Edits to an antibody Fv against a SUI1 domain-containing protein

The target, a SUI1 domain-containing protein or possibly one domain of it: MSKKKNTSGIVYSTDPNFSFEREHRESAVTLPPAEQPLKVKLDTKKRAGKVVTLIDGFIGKDEDLEKLGKELKTKCGTGGSVKDGQVLIQGDYKDKIVKWLQDWGYKPALK

The starting antibody Fv: VH: QVQLQESGPGLVKPSETLSLTCTVSGFLVRDYALHWVRQAPGKGLEWLGVIKDDGTTDYNTPFTSRLTISVDTSKNQFSLKLSSVTAADTAVYYCARSRRNIMGHWGQGTLVTVSS VL: EIVLTQSPDFQSVTPKEKVTITCRASQSLLRYLHWYQQKPDQSPKLLIKHVNILESGIPSRFSGSGSGTDFTLTINSLEAEDAATYYCQQDFDDAWTFGQGTKLEIK

In silico complex, binder last:
């Protein structure tokens, strides 16, 4: 079983007691979609005129946030990332993402 | 262990610039959102602003023209500069680290007095 | 600006009793409301995040509740070490604000 390399360059052992969880993983219980306080907004700051769509406010485990980010990237067919509790999707997908989140049972707020 | 420590002059003259440094250990300043919060003697907490891990900042509305928050990654420090100070800027100044917008780690605070 | 108004400003309390502190926001916050404790001459300490999620290491006698604009911090059986000032804080918008504080003292 392999261990994910931390973004800080630290290589973790396969020892179960030396787990990835002690290093920044959010372990809170994931809220149901209808209770998630998601906000969707566009951002152009420091992006040379390019736009991104940001999804913020997710409460829950890192694995569940990463799953949401992957689903959004797949639906948009574009690049993106998940960092510090936020999903970033390249491009202006605000209206589509709001619709897809609603179809999946979320109640996003626009910001 | 995550630690934050404020440092700087305890006395600043009116109209001058208040300058503070937060030295951190147990984490890298480039990896987190980093905040300044102040508390006037006997008063409540006032959020001043944040510098995020992408280098962007958000400043509380009253301070947008006077406040600068910056990071020095080579020293693993971040700083506050507040220009044109008055006696109303006398306070204990705290630095803090957030993750997912939650300020979970705080420095011990440093008192800055603005007086002639 | 989102204004947070706490009540009461001050309360003198008896150990073992239930204490309730309220925070009212000038607009809906969803779950972007957090609680801090500040003991005399100490830094603020995070107690509760996102309305009702207890921070690791905080005693279970602390709990939070509320939604929209009305939020409550509850201490179910007050201990002497709970004498402190309590602040609510919001991060719903880019200009974060604290409530004015509620000071608890032991009788």
């Amino acid at each position: 079983m392999s261990k994910k390399k931390n973004t800080s360059g630290i290589v973790y052992s396969t020892d179960p007691n030396f787990s990835f969880e002690r290093e920044h993983r959010e372990s809170a219980v994931t809220l149901p979609p209808a209770e998630q306080p998601l906000k969707v907004k566009l951002d152009t700051k420091k992006r040379a005129g390019k736009v991104v769509t940001l999804i913020d406010g997710f409460i829950g485990k890192d694995e569940d946030l990463e799953k949401l980010g992957k689903e959004l990237k797949t639906k948009c067919g574009t690049g993106g990332s998940v960092k510090d509790g936020q999903v970033l999707i390249q491009g202006d997908y605000k209206d589509k993402i709001v619709k897809w989140l609603q179809d999946w049972g979320y109640k996003p707020a626009l910001k | 262990q995550v630690q934050l420590q404020e440092s700087g002059p305890g006395l600043v003259k009116p109209s001058e610039t208040l300058s503070l440094t937060c030295t951190v250990s147990g984490f890298l300043v480039r990896d987190y959102a980093l905040h300044w919060v102040r508390q006037a003697p006997g008063k409540g907490l006032e959020w001043l602003g944040v510098i995020k891990d992408d280098g962007t900042t958000d400043y509380n509305t009253p301070f947008t023209s006077r406040l600068t928050i910056s990071v020095d990654t080579s020293k693993n420090q971040f700083s506050l500069k507040l220009s044109s100070v008055t006696a109303a800027d006398t306070a204990v100044y705290y630095c803090a680290r957030s993750r997912r917008n939650i300020m979970g780690h705080w420095g011990q605070g440093t008192l800055v007095t603005v007086s002639s | 600006e989102i204004v947070l108004t706490q009540s009461p400003d001050f309360q003198s309390v008896t150990p073992k009793e239930k204490v309730t502190i309220t925070c009212r926001a000038s607009q809906s916050l969803l779950r972007y409301l957090h609680w801090y404790q500040q003991k005399p001459d100490q830094s603020p300490k995070l107690l509760i995040k996102h309305v009702n999620i207890l921070e690791s290491g905080i005693p279970s006698r602390f709990s939070g509740s509320g939604s929209g604009t009305d939020f409550t911090l509850t201490i179910n059986s007050l201990e002497a070490e709970d004498a402190a000032t309590y602040y609510c804080q919001q991060d719903f918008d880019d200009a974060w604000t604290f409530g004015q504080g509620t000071k608890l003292e032991i009788k």

The starting design faced a target site with basic residues (Lys39, Lys45, Lys46, Lys83), acidic residues (Glu26, Asp62) and a nonpolar patch (Leu31, Pro37, Ile59). Numbering is sequential along each chain, not by antibody convention. All structures and binding outcomes here were computed, and none was measured.

The first variant changed heavy-chain arginine 99 to threonine and arginine 100 to asparagine. Both arginines had formed salt bridges with target Asp62; Arg99 also engaged target His24 and Glu26, and Arg100 hydrogen-bonded to target Gly60 and Asp84. The pair was predicted to diminish binding greatly. No reliable pose emerged, plausibly because the charge pairing was gone, though neither edit was isolated.

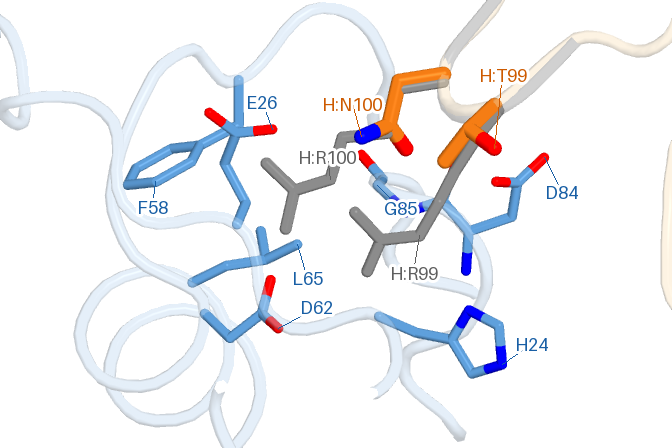
Heavy-chain arginine 99 to threonine and arginine 100 to asparagine, laid onto the earlier pose, with old side chains gray, new ones orange and target residues, including Glu26 and Asp62, blue. The close-ups each come from a single predicted structure, whose polar contacts are dashed; the text follows the consensus of the predictions, so the two can differ.

Light-chain aspartate 93, which only grazed target Lys111, was changed to glutamate. Predicted binding was essentially unchanged, and the starting design remained the current lead. The longer acid found no steady partner, suggesting a peripheral position.

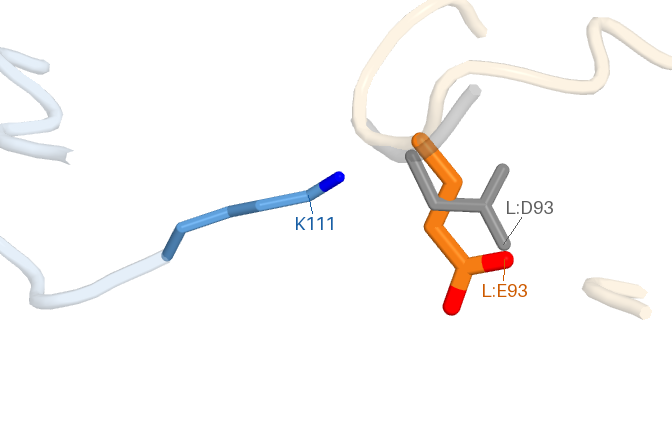
Light-chain aspartate 93 to glutamate, with target Lys111.

Heavy-chain arginine 100 to aspartate reversed the charge of a residue that paired with target Asp62 and rested against Glu26 and Gly85. Modelled binding diminished sharply. The complex could not be placed with confidence, and repulsion from the nearby target acids was a likely cause.

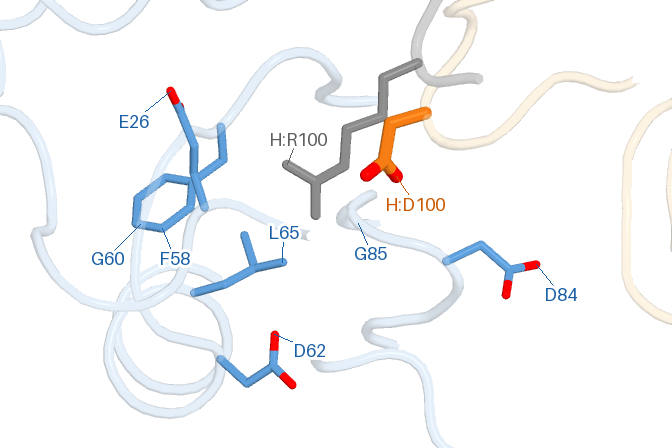
Heavy-chain arginine 100 to aspartate, with target Glu26, Asp62 and Asp84.

Next, heavy-chain arginine 100 to lysine was combined with light-chain histidine 50 to isoleucine, altering partners of target Asp62 and Ile59, respectively. A large loss of binding was predicted, with no dependable pose. Lysine kept the charge but may have lacked arginine's reach and hydrogen-bonding geometry; the light-chain edit could also have been responsible.

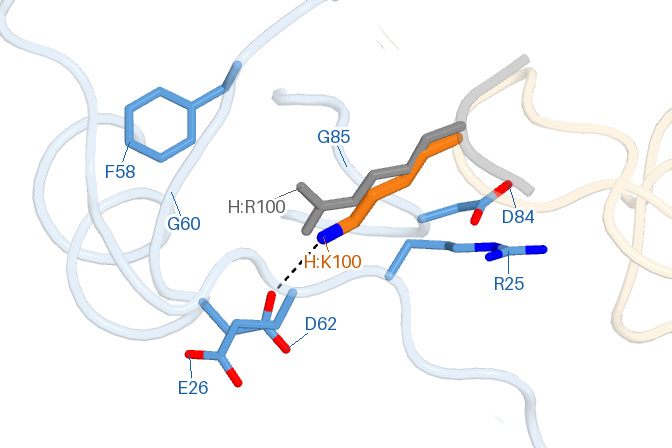
Heavy-chain arginine 100 to lysine, with target Gly60, Asp62 and Asp84.

Heavy-chain arginine 99 to histidine and arginine 100 to isoleucine replaced both partners of target Asp62. These edits were predicted to diminish binding severely. The Fv sat differently, with His99 hydrogen-bonded to target Asp56 and Ile100 against target Pro37, Lys39, Asp56 and Gly57. The arginines had probably helped set the original orientation.

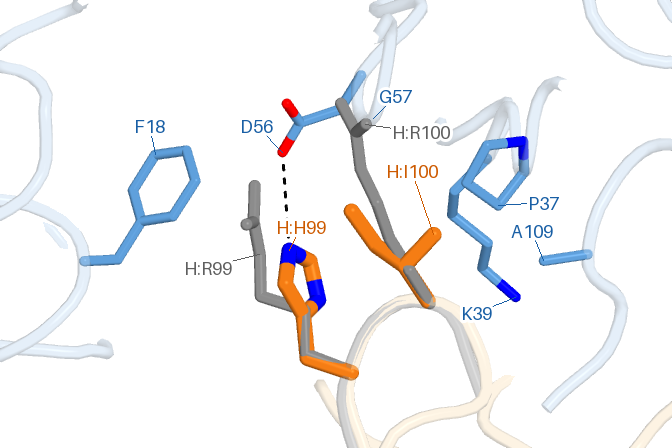
Heavy-chain arginine 99 to histidine and arginine 100 to isoleucine, with the old binder laid onto the new pose near target Pro37, Lys39 and Asp56.

Light-chain tyrosine 32 was changed to glutamine. The tyrosine had hydrogen-bonded to the backbone of target Pro37 and lain against Pro37, Lys39 and Gly57. Computed binding diminished. Glutamine merely brushed those residues, suggesting that a flexible amide could not replace the broad ring and its hydroxyl.

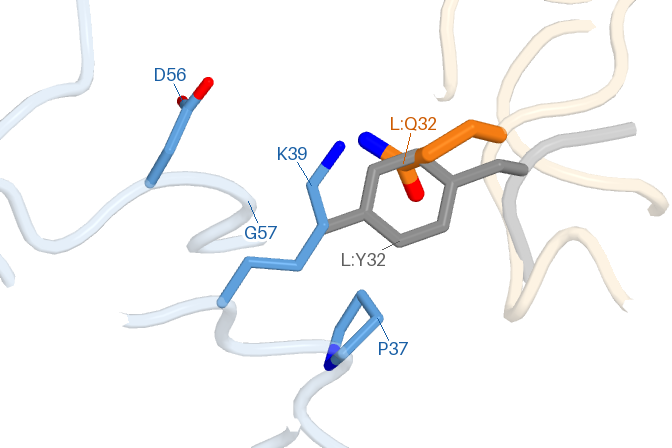
Light-chain tyrosine 32 to glutamine, with target Pro37, Lys39 and Gly57.

Heavy-chain asparagine 101, in marginal contact with target Asp56, was changed to lysine. The edit was predicted to boost binding, and this variant became the current lead. Lys101 formed a salt bridge with target Asp56, which apparently outweighed its closeness to the like charge of target Lys39.

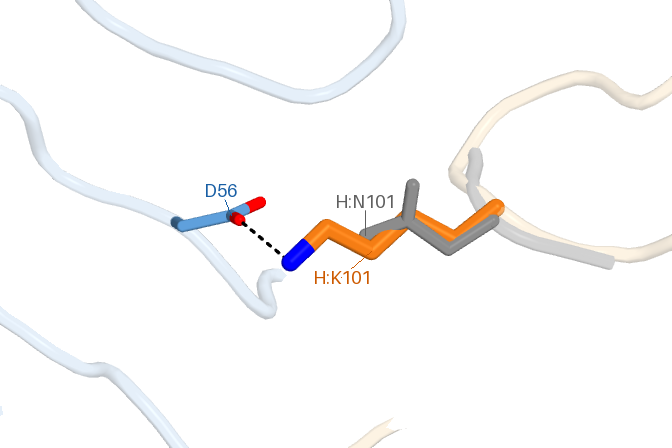
Heavy-chain asparagine 101 to lysine, with target Asp56.

Light-chain phenylalanine 92 to tyrosine added a hydroxyl to a residue that leaned on target Lys39 and hydrogen-bonded to it through its own backbone. Predicted binding held level, and the edit was not kept. Tyrosine made the same contacts, so the hydroxyl seemed to add nothing.

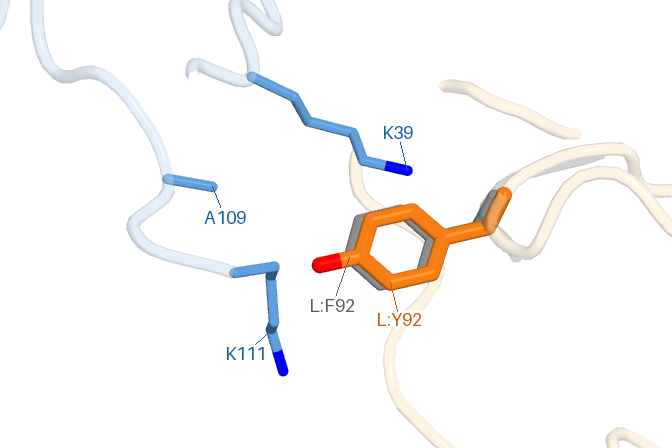
Light-chain phenylalanine 92 to tyrosine, with target Lys39, Ala109 and Lys111.

Light-chain phenylalanine 92 to tyrosine, beside target Lys39, was then paired with heavy-chain aspartate 53 to serine. The aspartate had formed a salt bridge with target Lys83. Modelled binding stayed about the same, and the current lead was retained. Tyr92 preserved its predecessor's contacts and Ser53 hydrogen-bonded to target Lys83, implying that this salt bridge was dispensable.

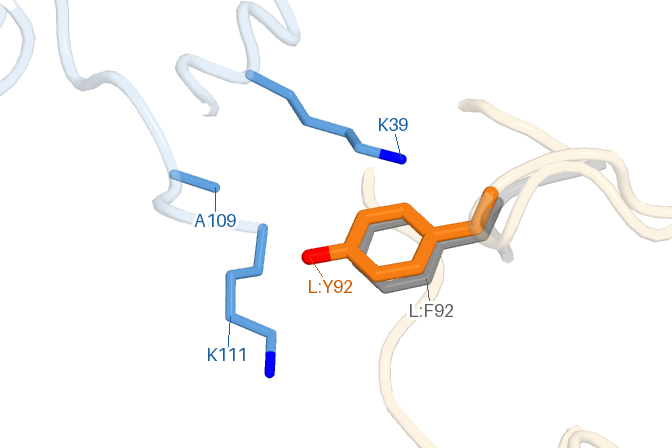
Light-chain phenylalanine 92 to tyrosine in the paired variant, with target Lys39, Ala109 and Lys111.

Another variant changed heavy-chain lysine 52 to aspartate and threonine 56 to aspartate. The lysine had sat near the like charge of target Lys45, and the threonine against target Lys46. Together the edits were predicted to boost binding, and both joined Lys101 in the current lead. Each new aspartate formed a salt bridge with target Lys46, while heavy-chain Asp54 gained bridges to target Lys46 and Lys83. Exchanging repulsion for attraction probably helped, although the two contributions were not separated.

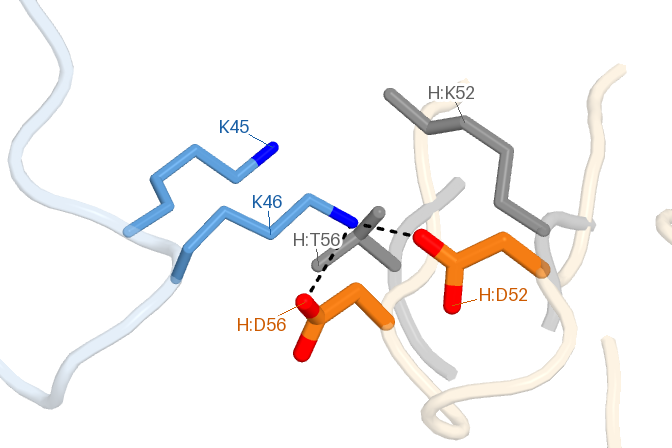
Heavy-chain lysine 52 to aspartate and threonine 56 to aspartate, with target Lys45 and Lys46.

On this background, heavy-chain arginine 100, still engaging target Gly60, Asp62, Asp84 and Gly85, was changed to asparagine. Predicted binding fell steeply, and no trustworthy pose remained. A short, neutral amide presumably could not supply both the salt bridge to Asp62 and the hydrogen bond to the Gly60 backbone.

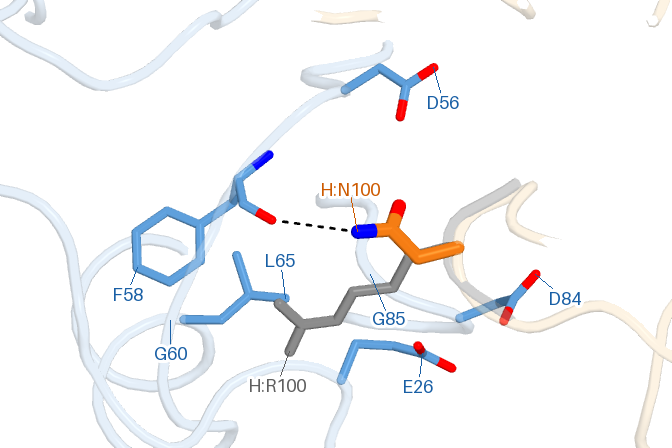
Heavy-chain arginine 100 to asparagine, with target Gly60, Asp84 and Gly85.

Light-chain tyrosine 32 to serine replaced the ring lying against target Pro37 and Lys39. This was predicted to diminish binding greatly. Serine made no lasting contact and the pose shifted. Its hydroxyl was probably held too close to the main chain to reach the backbone of target Pro37, and it offered little packing surface.

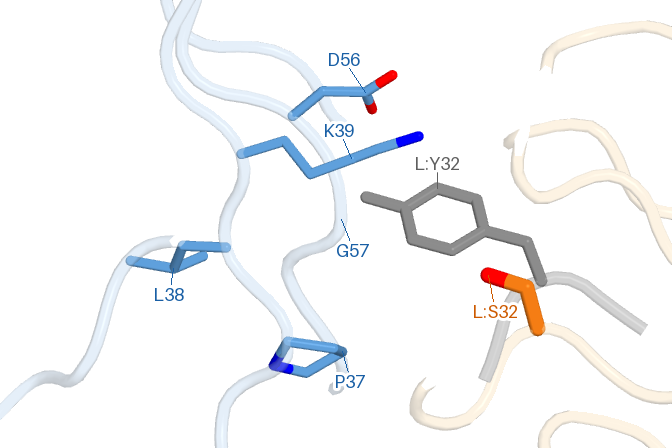
Light-chain tyrosine 32 to serine, with target Pro37, Leu38 and Lys39.

Heavy-chain aspartate 52 to tryptophan and light-chain phenylalanine 92 to glutamate altered partners of target Lys46 and Lys39, respectively. Computed binding was much diminished. Glu92 formed a salt bridge with target Lys39, but Trp52 found no stable contact, the pose moved, and bridges to target Lys41, Lys46 and Lys83 were lost. Those losses likely outweighed the gains, though neither edit could be blamed alone.

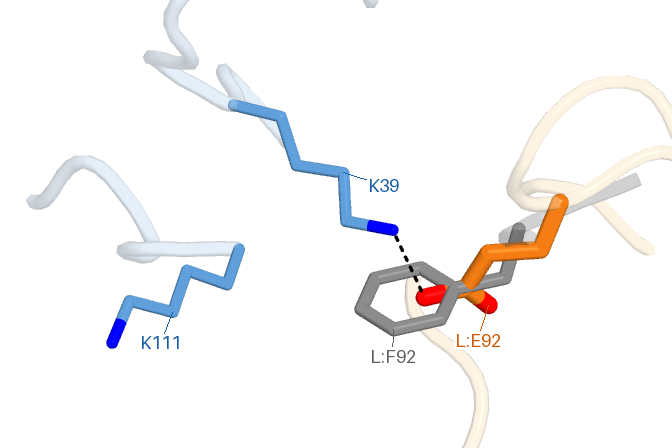
Light-chain phenylalanine 92 to glutamate, with target Lys39 and Lys111.

Heavy-chain aspartate 53, which lay against target Lys83 and paired with its charge, was changed to threonine. A boost in binding was predicted, making this variant the current lead. Thr53 kept the packing without the salt bridge, so the contacts did not explain the gain. Neighbouring heavy-chain Asp54 already paired with target Lys83, perhaps making a second acid unnecessary.

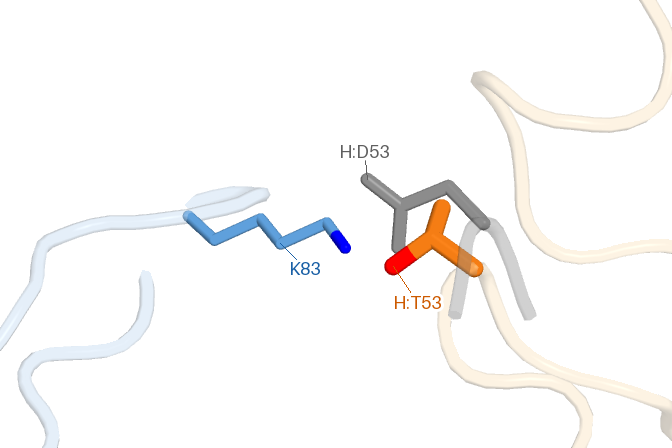
Heavy-chain aspartate 53 to threonine, with target Lys83.

Heavy-chain leucine 28 to serine was combined with heavy-chain aspartate 56 to glycine. The leucine had no regular target contact, whereas the aspartate touched target Lys45 and bridged to Lys46. The combination was predicted to diminish binding. In a shifted pose, Gly56 scarcely reached target Lys46, and heavy-chain Asp52 and Asp54 lost bridges to target Lys46 and Lys83, respectively. Removing the side chain may have loosened this network.

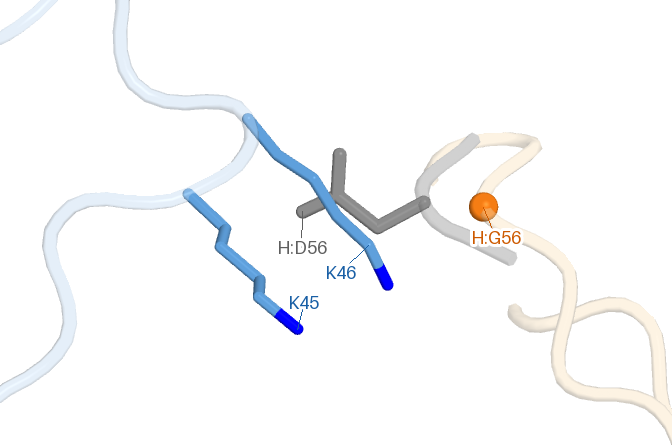
Heavy-chain aspartate 56 to glycine, with target Lys45 and Lys46.

Heavy-chain aspartate 31, which had no consistent target partner, was changed to asparagine. Predicted binding was much as before, and the edit was set aside. Although the pose shifted, Asn31 likewise made no steady contact, which probably explained the indifference.

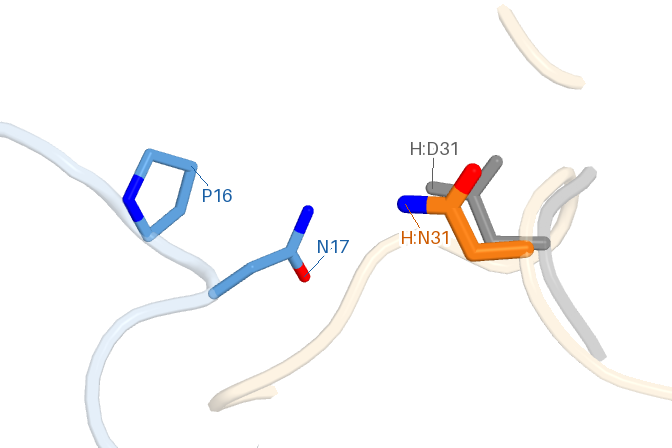
Heavy-chain aspartate 31 to asparagine, with target Pro16 and Asn17.

Heavy-chain leucine 28 to serine, at a position without steady contacts, was also paired with heavy-chain aspartate 56 to phenylalanine, replacing a partner of target Lys45 and Lys46. Modelled binding was about equal, and the current lead stood. In a shifted pose, Phe56 rested against target Lys46 and Arg47. Heavy-chain Asp52 and Asp54 lost their bridges to target Lys46, but Asp54 paired with target Arg47 and heavy-chain Asp58 with Lys46. Since the glycine variant shared Ser28, the difference lay at position 56, where ring packing and rearranged bridges apparently compensated for the lost acid.

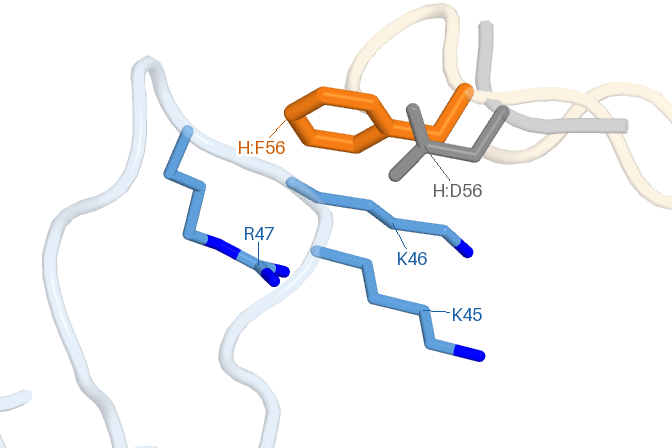
Heavy-chain aspartate 56 to phenylalanine, with target Lys45, Lys46 and Arg47.

The best design carried four heavy-chain edits: lysine 52 to aspartate, aspartate 53 to threonine, threonine 56 to aspartate and asparagine 101 to lysine. Together they were predicted to boost binding greatly over the start, with a confidently modelled interface.

Its sequence: VH: QVQLQESGPGLVKPSETLSLTCTVSGFLVRDYALHWVRQAPGKGLEWLGVIDTDGDTDYNTPFTSRLTISVDTSKNQFSLKLSSVTAADTAVYYCARSRRKIMGHWGQGTLVTVSS VL: EIVLTQSPDFQSVTPKEKVTITCRASQSLLRYLHWYQQKPDQSPKLLIKHVNILESGIPSRFSGSGSGTDFTLTINSLEAEDAATYYCQQDFDDAWTFGQGTKLEIK

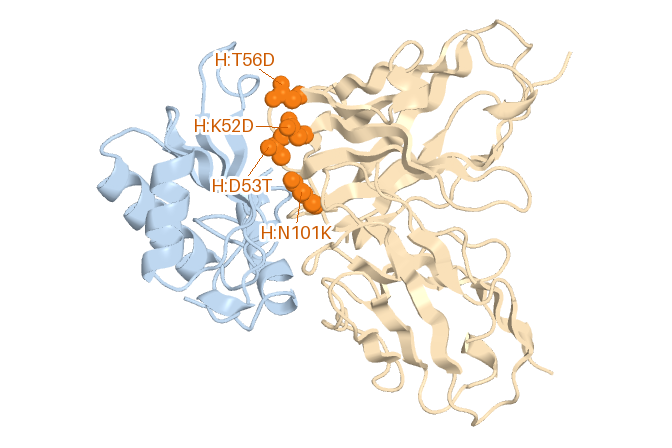
The whole final complex, with the target pale blue, the binder pale orange and side chains that differ from the start as orange spheres.

Against this target, the predictions favored charges matched to each patch. Heavy-chain Arg99 and Arg100 met target Asp62, and heavy-chain Lys101 met target Asp56. Every variant lacking Arg100 fared far worse, whereas Arg99 was never edited alone. Heavy-chain aspartates 52, 54, 56 and 58 complemented target Lys45, Lys46 and Lys83, although threonine was preferred to aspartate at position 53, and phenylalanine was tolerated at 56. On the light chain, the predictions favored tyrosine at position 32, against target Pro37 and Lys39, and accepted either phenylalanine or tyrosine at 92. They argued against replacing heavy-chain Arg100, putting smaller polar residues at light-chain position 32, reducing heavy-chain position 56 to glycine, or combining heavy-chain Trp52 with light-chain Glu92.